Mutating an antibody against a DUF1653 domain protein

The target was a DUF1653 domain-containing protein, or possibly one domain of it: MKELKAGQRYRHFRTQNTYIILGIGHHTETVEKLVIYQGEYEDPKFGVHPIWARPYEMFIEDVEVEGEPVERFTLIQDIV

The starting binder was an antibody Fv: VH: EVQLQQSGAELVRPGSSVKISCKGSGYTSTDVLVNWVKQRPGQGLEWIGQILPNNGRTNYNGKFKGKATLTADKSSSTAYMQLSSLTSEDSAVYFCASRPLGTAPYMYFWGQGTSVTVSS VL: DIVLTQSPASLTVSLGQRATISCRASESLIDEGSDNLHWYQQKPGQPPKLLIYRASNLQSGIPARFSGSGSRTDFTLTINPVEADDVATYYCQQLLSFPFTFGGGTKLEIK

Co-folded model of the target and the binder:
Amino acid sequence: MKELKAGQRYRHFRTQNTYIILGIGHHTETVEKLVIYQGEYEDPKFGVHPIWARPYEMFIEDVEVEGEPVERFTLIQDIV
Amino acid sequence: EVQLQQSGAELVRPGSSVKISCKGSGYTSTDVLVNWVKQRPGQGLEWIGQILPNNGRTNYNGKFKGKATLTADKSSSTAYMQLSSLTSEDSAVYFCASRPLGTAPYMYFWGQGTSVTVSS
Amino acid sequence: DIVLTQSPASLTVSLGQRATISCRASESLIDEGSDNLHWYQQKPGQPPKLLIYRASNLQSGIPARFSGSGSRTDFTLTINPVEADDVATYYCQQLLSFPFTFGGGTKLEIK
């Protein structure tokens, strides 16, 4: 099981864009565990390097690609 | 400015193979994702697959597995698609479309298309 | 596979009138707060040209008479007013899930 730490860089399986983990949070109403992460891309709607919140389990899960499990986000650069 | 130049038209025999190229220039990023799209005469568009030249990672539309093979040469900024065991169903215009990483996931630059004609 | 169903397959309108093209997805296209549905124009002998990204956002350099609407599974491209330069085939495309897929296309003609 991967452990998410602030400063790690991940790559999305489909778009191949990269993201930096900012931290782990919790939704104030539901207590749902969230990954707070920042895209390393420019978006006309959401701006330069947008910040996202995604459910922790969804971030770390595998997705099915061509019948095989693939990590939704793959660690490409760990913290020093 | 980004420009994609595809190789010229191909007239080939059934059962043979063909390899078409897509050469990019003007990239401001070293990481580029290249997609391939098929369009038969008078018909719609079909996504074939994509390749990330930096590490050779590919994703294929299952319909084209065994038909299309995607490769790339990062040093020449050129992506390739080989079509094997050609039949008349493979006669089409083939487009490459590239997206520099670090851009929005819908921002593709398109090549001019390569016509492949399979005739007996 | 996500199926995109476009309607109509062909459309004939008069200059200056409104053209409306529908694209229906077999499942929701939302991810990261946006619909992953994009509209293209294609003229003979040319590659597709992006008109609308993420359902409703006008691409730079595209005239404001093009607009997109809809969300989740039901999307519409509107051309108003239609001009002679708009004679083309229009496609929707989803970039949410492999394999990426296109709608079947809508040919726009001027009567």
């Amino acid at each position: 099981m991967k452990e998410l730490k602030a400063g790690q860089r991940y790559r999305h399986f489909r778009t191949q864009n990269t993201y930096i983990i900012l931290g782990i949070g919790h939704h104030t109403e539901t207590v749902e565990k969230l990954v707070i992460y920042q895209g390393e891309y420019e978006d006309p709607k959401f701006g330069v390097h947008p910040i996202w919140a995604r459910p922790y389990e969804m971030f770390i899960e595998d997705v099915e690609v061509e019948g095989e499990p693939v990590e939704r986000f793959t660690l490409i650069q760990d913290i020093v | 400015e980004v420009q994609l130049q595809q190789s010229g038209a191909e007239l080939v025999r059934p059962g043979s193979s063909v390899k078409i190229s897509c050469k990019g220039s003007g990239y401001t990023s070293t990481d580029v994702l290249v997609n391939w799209v098929k369009q038969r005469p008078g018909q719609g568009l079909e996504w074939i697959g994509q390749i990330l030249p930096n590490n050779g990672r590919t994703n294929y539309n299952g319909k084209f597995k065994g038909k299309a093979t995607l490769t790339a040469d990062k040093s020449s900024s050129t992506a390739y698609m080989q079509l094997s065991s050609l039949t008349s169903e493979d006669s089409a215009v083939y487009f490459c479309a590239s997206r520099p990483l670090g851009t929005a996931p819908y921002m593709y630059f398109w090549g001019q298309g390569t016509s492949v004609t399979v005739s007996s | 596979d996500i199926v995109l169903t476009q309607s109509p397959a062909s459309l004939t309108v008069s200059l200056g009138q409104r053209a409306t093209i529908s694209c229906r997805a077999s499942e929701s296209l939302i991810d990261e707060g946006s619909d992953n549905l994009h509209w293209y124009q294609q003229k003979p002998g040319q590659p597709p040209k992006l008109l609308i990204y993420r359902a409703s956002n006008l691409q730079s350099g595209i005239p404001a008479r093009f607009s997109g609407s809809g969300s989740r599974t039901d999307f519409t491209l509107t051309i108003n007013p239609v001009e002679a330069d708009d004679v083309a085939t229009y496609y929707c495309q989803q970039l949410l899930s492999f394999p990426f897929t296109f709608g079947g296309g809508t040919k726009l003609e001027i009567k």

Antibody residues are marked HC (heavy chain) or LC (light chain) and numbered sequentially along each chain; unmarked residues belong to the target. All structures and binding outcomes here were computed, with no affinity experiments behind them.

The site spanned several strands and loops. The light chain gathered around Arg14 and reached Tyr19, Tyr41, Trp52 and Arg54, while the heavy chain met Thr15, Gln16, Asn17 and Glu66. Both touched the loop from Glu42 to Pro44. Each design was built from and compared with the best so far, called the reference, which changed only when a design ranked higher.

LC R54N was predicted to be neutral. The CDR-L2 arginine had formed a salt bridge with Asp43, whereas asparagine made no steady contact, and HC Gly102 also lost its backbone hydrogen bond with Glu42. The bridge appeared dispensable, though the reference kept its arginine.

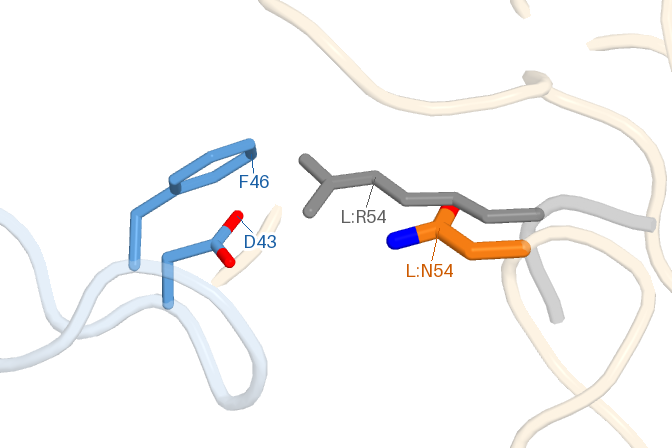
LC R54N near Asp43 and Phe46, with the old side chain gray, the new one orange and target residues blue. Each close-up shows one of several predicted models, with close polar atoms joined by dashes; a bond that most other predictions lack is treated as absent in the text.

LC S34A left the ranking about the same. This CDR-L1 serine had only grazed Lys45 and Phe46, so there was probably little to lose when alanine fell out of contact.

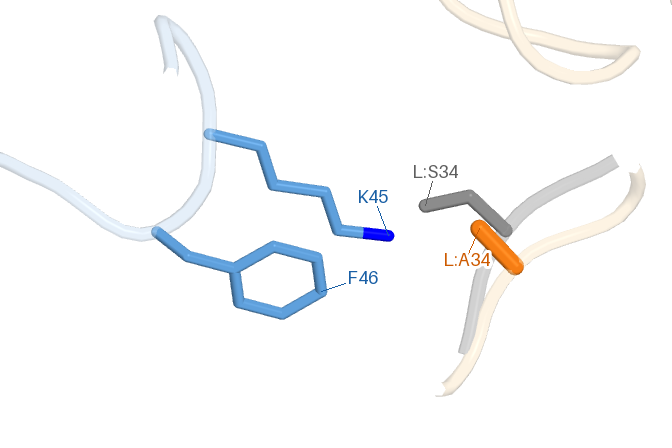
LC S34A beside Lys45 and Phe46.

HC P105Y + LC N36D + LC L95D ranked higher and became the reference. LC Asp36 formed a salt bridge with Arg14, where asparagine had made no steady contact, and LC Asp95 kept the leucine's backbone hydrogen bond to that arginine. In CDR-H3, HC Tyr105 gave up the proline's packing on Thr15, and the loop lost backbone bonds to Asn17, while LC Gly33 gained one to Lys45. Negative charge around Arg14 was a plausible source of the gain, although no mutation was tested alone.

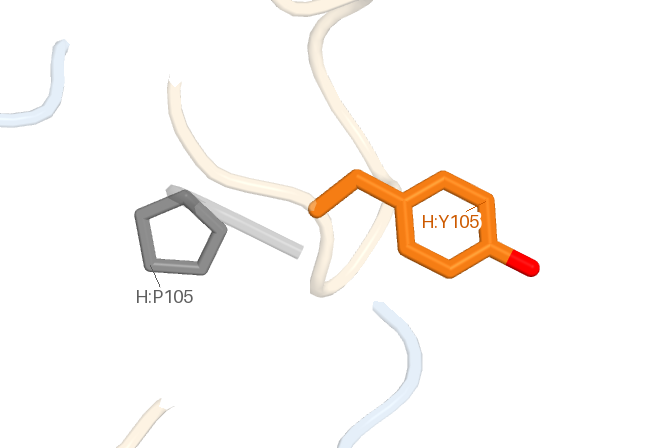
HC P105Y, with the old binder laid onto the new pose and no target residue close enough to draw.

HC L52E + LC D95S was predicted to be deleterious. In CDR-H2, leucine had packed against Gln16, which glutamate scarcely reached. LC Ser95 preserved the backbone bond to Arg14 but removed a nearby negative charge, and HC Arg57 came close to the similarly charged Arg11. Any of these could have contributed.

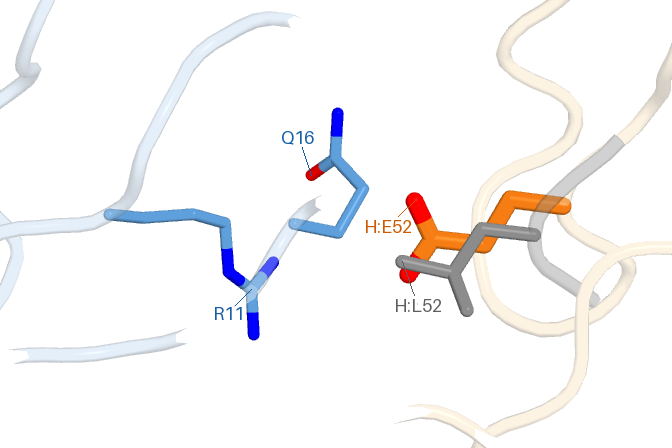
HC L52E with Arg11 and Gln16.

HC A104G came out neutral in the prediction. Alanine in CDR-H3 had brushed Glu42 and Pro44, and glycine made similarly faint contact with those and Asp43. The methyl group seemed to add little in this reference.

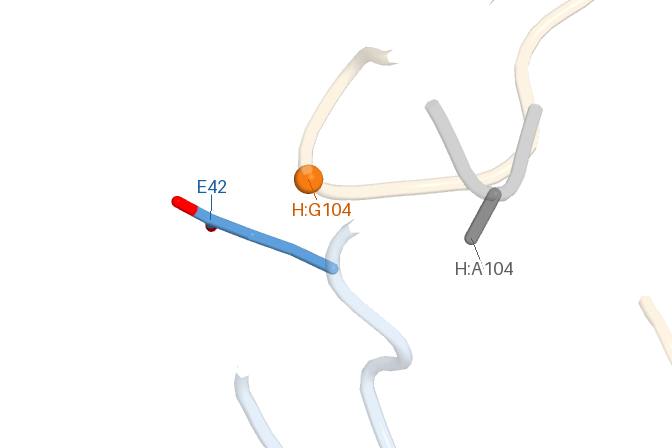
HC A104G near Glu42, with the old binder laid onto the new pose.

HC L101I + LC S97N ranked higher, and both mutations were carried forward. Isoleucine in CDR-H3 packed on Gln16 as leucine had. Asparagine in CDR-L3 lightly touched Phe13 as well as Arg14, which serine had already grazed. These nearly unchanged contacts did not explain the gain.

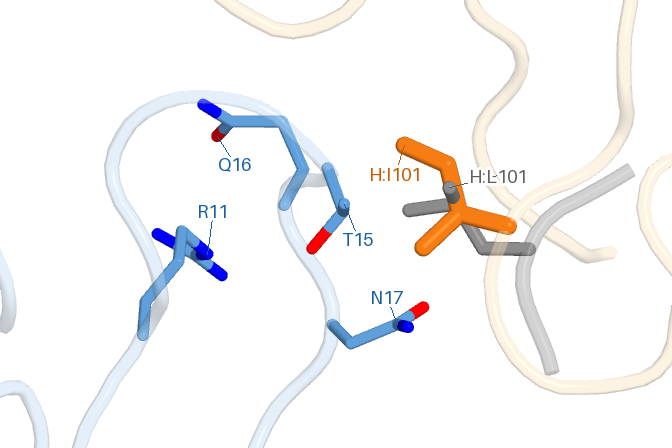
HC L101I among Arg11, Thr15, Gln16 and Asn17.

LC D95L + LC N97D ranked lower. The restored leucine still bonded to Arg14 through its backbone, but the new aspartate only skimmed the arginine, and LC Asp36 lost its salt bridge there. CDR-H3 gained contacts with Asn17, Glu42 and Pro44 without making up the difference. The exact placement of acidic groups around Arg14 apparently mattered.

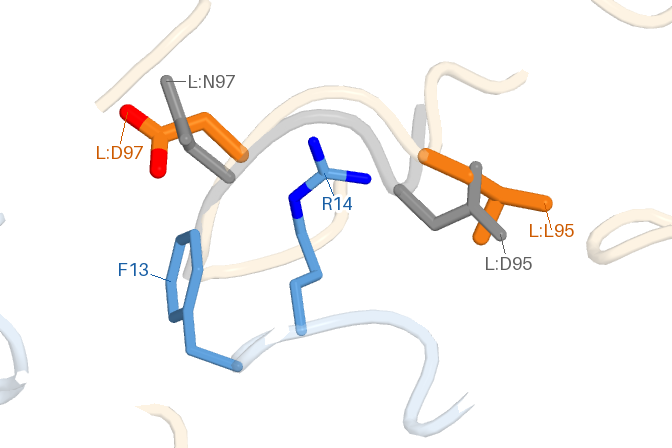
LC D95L + LC N97D beside Phe13 and Arg14.

HC N59Y + LC L96W was predicted to be beneficial and became the reference. The CDR-H2 asparagine had hardly reached Val65 and Glu66, whereas tyrosine packed against Val65, a natural hydrophobic partner for its ring. Tryptophan in CDR-L3 retained the leucine's backbone bond to Arg14. The added packing offered the clearest explanation, though tryptophan may have shared the credit.

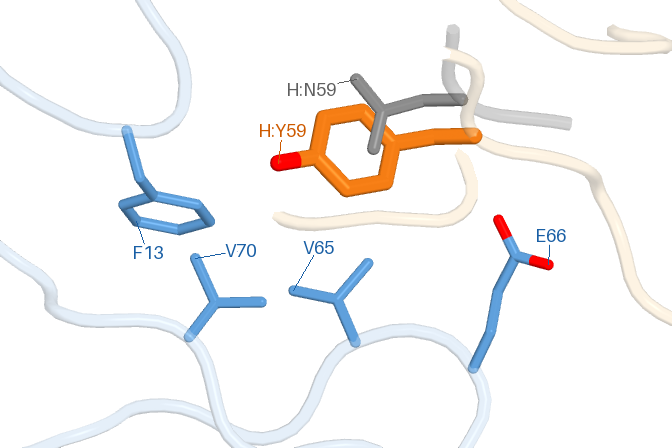
HC N59Y with Phe13, Val65, Glu66 and Val70.

LC E32L + LC R54D ranked far lower. The CDR-L1 glutamate had hydrogen bonded to Tyr19, Tyr41 and Trp52, packed on Tyr19 and Trp52, and formed a salt bridge with the target's Arg54. Leucine, unable to accept side-chain hydrogen bonds, kept only the Trp52 packing. LC Asp54 lost the arginine's faint contact with Asp43. Since removing that arginine had been neutral earlier, the glutamate was the likelier cause, although an acid near Asp43 could also have hurt.

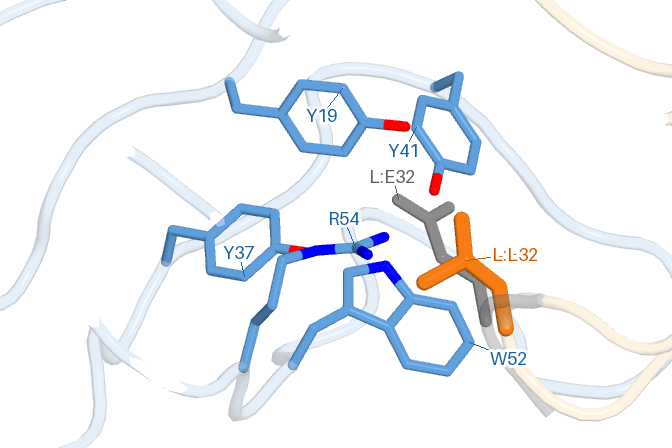
LC E32L among the target's Tyr19, Tyr37, Tyr41, Trp52 and Arg54.

HC R57L + HC Y105R was predicted to be neutral and was not kept. HC Leu57 grazed Gln16, where arginine had made no steady contact. HC Tyr105 had by then settled against Thr15, and its replacement merely brushed Glu42. LC Glu32 lost its salt bridge with the target's Arg54, hinting that this part of its network was expendable.

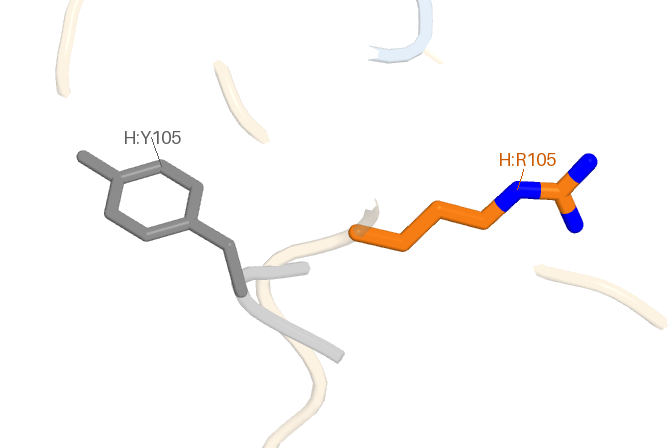
HC Y105R, with the old binder laid onto the new pose and no target residue near enough to show.

HC S29F + LC D31F ranked higher and took over as the reference. HC position 29, in CDR-H1, made no steady contact before or after. In CDR-L1, phenylalanine traded the aspartate's salt bridges with the target's Arg14 and Arg54 for packing on His12 and Thr15. LC Glu32 also lost its bridge, while HC Arg57 gained a hydrogen bond to the Phe13 backbone. Exposed salt bridges compete with water, so covering this surface with a ring may have been worth more.

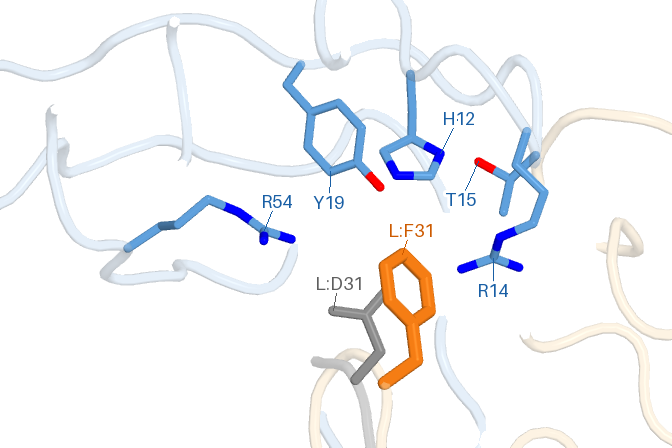
LC D31F with the target's His12, Arg14, Thr15, Tyr19 and Arg54.

HC G102Y was predicted to be beneficial on its own and joined the reference. Tyrosine kept the glycine's backbone bond to Asn17 and added a hydrogen bond to Arg11. Further along CDR-H3, HC Thr103 bonded to Asn17 through its backbone, and HC Ala104 packed on Tyr41 and made a backbone bond with Glu42. The large side chain seemed both to reach a new partner and to seat the loop.

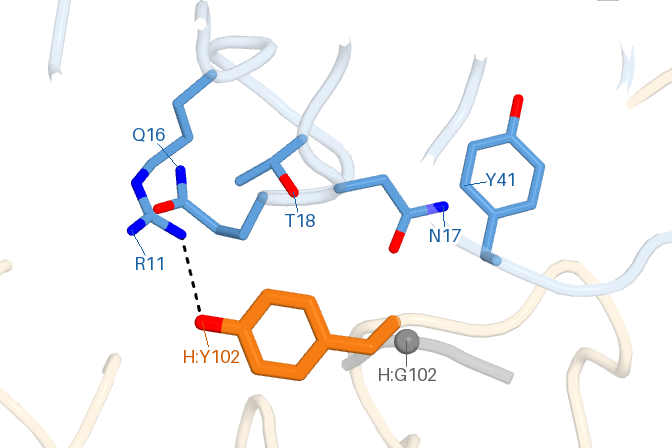
HC G102Y among Arg11, Gln16, Asn17, Thr18 and Tyr41.

HC T103I ranked lower. The threonine's backbone bond to Asn17 disappeared, and isoleucine only grazed Glu42. HC Tyr102 lost its bond to Arg11, HC Tyr105 its packing on Glu42, and HC Arg57 its bond to Phe13. The bulkier, nonpolar side chain probably shifted the loop.

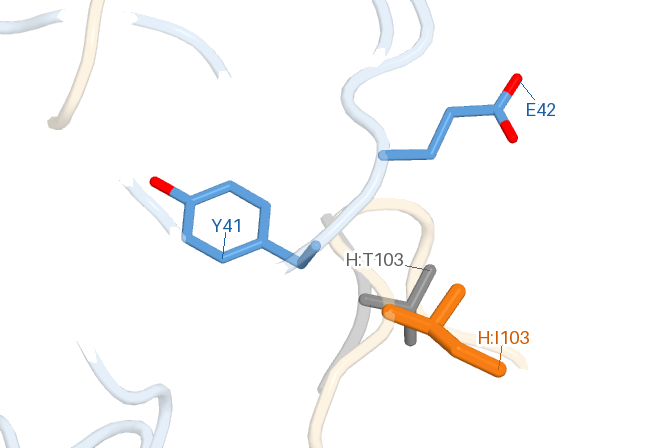
HC T103I beside Tyr41 and Glu42.

HC Y102D was deleterious in the prediction. Aspartate held the backbone bond to Asn17 but did not engage Arg11, despite their opposite charges. HC Ala104 stopped packing on Tyr41, and HC Tyr105 on Glu42 and Asp43. The position appeared to need the tyrosine's reach and bulk more than a charge.

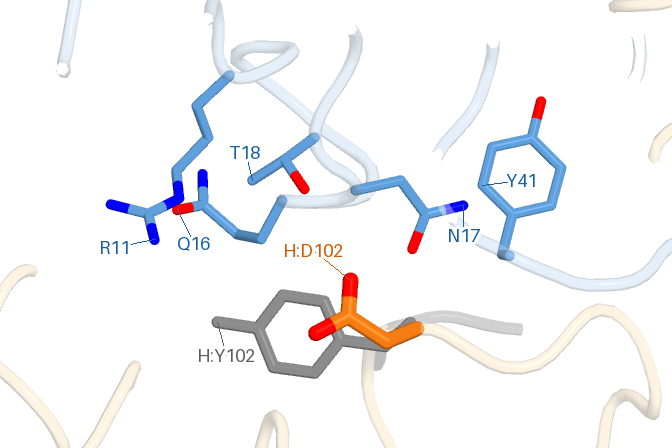
HC Y102D with Arg11, Gln16, Asn17, Thr18 and Tyr41.

LC F31S + LC N57S ranked much lower. LC Ser31 lost the ring's packing on His12 and Thr15 and just skimmed Arg14, while the CDR-L2 mutation removed only a faint contact with Pro44. HC Tyr105 gained a hydrogen bond to Glu42, but HC Tyr102 lost Arg11 and HC Leu33 stopped packing on Gln16. Removal of the phenylalanine was the more likely cause.

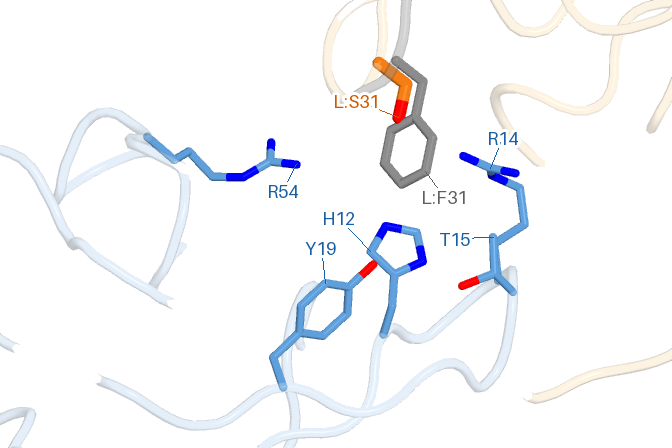
LC F31S near the target's His12, Arg14, Thr15, Tyr19 and Arg54.

HC R99M + HC Y102S was predicted to be deleterious. Methionine lost what had become a marginal contact between this CDR-H3 arginine and Thr15. Serine made neither of the tyrosine's bonds to Arg11 and Asn17. HC Thr103 also let go of Asn17, and HC Ala104 stopped packing on Tyr41 and Asp43, again suggesting that the tyrosine supported its neighbors.

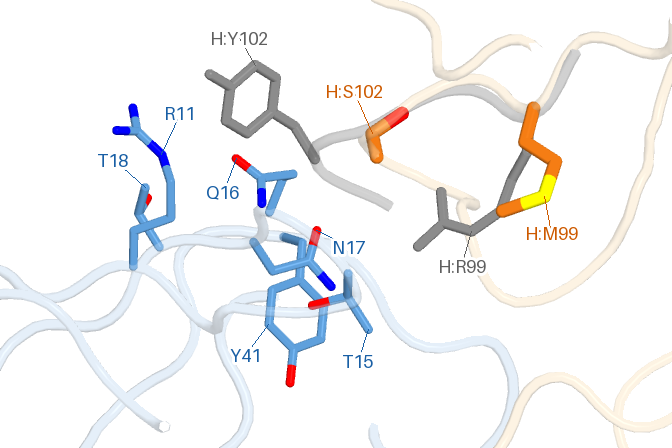
HC R99M + HC Y102S with Arg11, Thr15, Gln16, Asn17, Thr18 and Tyr41.

HC L52V + HC Y59N + LC F31E ranked below the reference. Valine still packed on Gln16, but asparagine gave up the tyrosine's packing on Val65 and Glu66. Glutamate exchanged the packing on His12 and Thr15 for a salt bridge with the target's Arg54, and the heavy-chain bonds to Phe13 and Arg11 vanished. The new bridge apparently could not offset the loss of both rings.

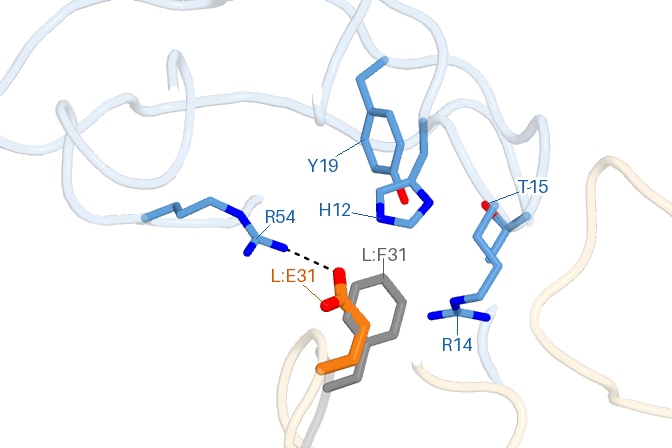
LC F31E with the target's His12, Arg14, Thr15, Tyr19 and Arg54.

The best design overall was the one completed by HC G102Y, which ranked far higher than the start and had a confidently predicted interface. It carried S29F + N59Y + L101I + G102Y + P105Y on HC and D31F + N36D + L95D + L96W + S97N on LC.

Its sequence was: VH: EVQLQQSGAELVRPGSSVKISCKGSGYTFTDVLVNWVKQRPGQGLEWIGQILPNNGRTYYNGKFKGKATLTADKSSSTAYMQLSSLTSEDSAVYFCASRPIYTAYYMYFWGQGTSVTVSS VL: DIVLTQSPASLTVSLGQRATISCRASESLIFEGSDDLHWYQQKPGQPPKLLIYRASNLQSGIPARFSGSGSRTDFTLTINPVEADDVATYYCQQDWNFPFTFGGGTKLEIK

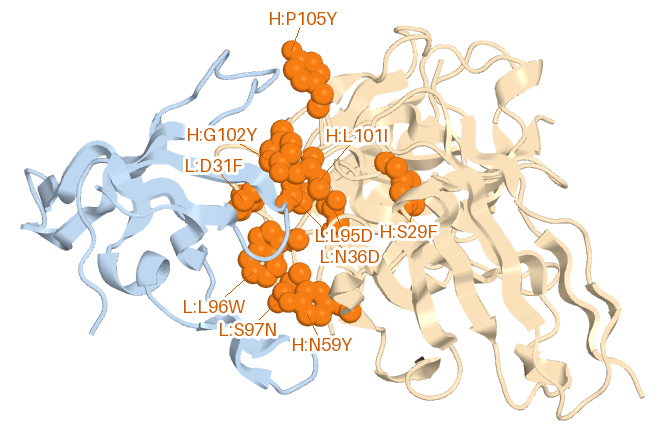
The final complex, with the target pale blue, the binder pale orange and side chains that differ from the start as orange spheres.

For this target, the predictions favored acidic residues at specific places: LC Glu32 bonding to Tyr19 and Tyr41, and LC Asp36 and LC Asp95 around Arg14, which also received backbone bonds from CDR-L3 and packing from LC Phe98 and LC Phe100. They favored aromatic rings at LC 31 against His12 and Thr15, at HC 59 against Val65, and at HC 102, where tyrosine reached Arg11. Aliphatic side chains at HC 52 and HC 101 suited Gln16, and threonine at HC 103 went with CDR-H3 backbone bonding to Asn17. Only the preferences at HC 102 and HC 103 rested on single mutations. The changes to avoid were replacing those rings with small or acidic residues, putting hydrophobic side chains at LC 32 or HC 103, and assuming that an acid would help wherever a target arginine lay nearby.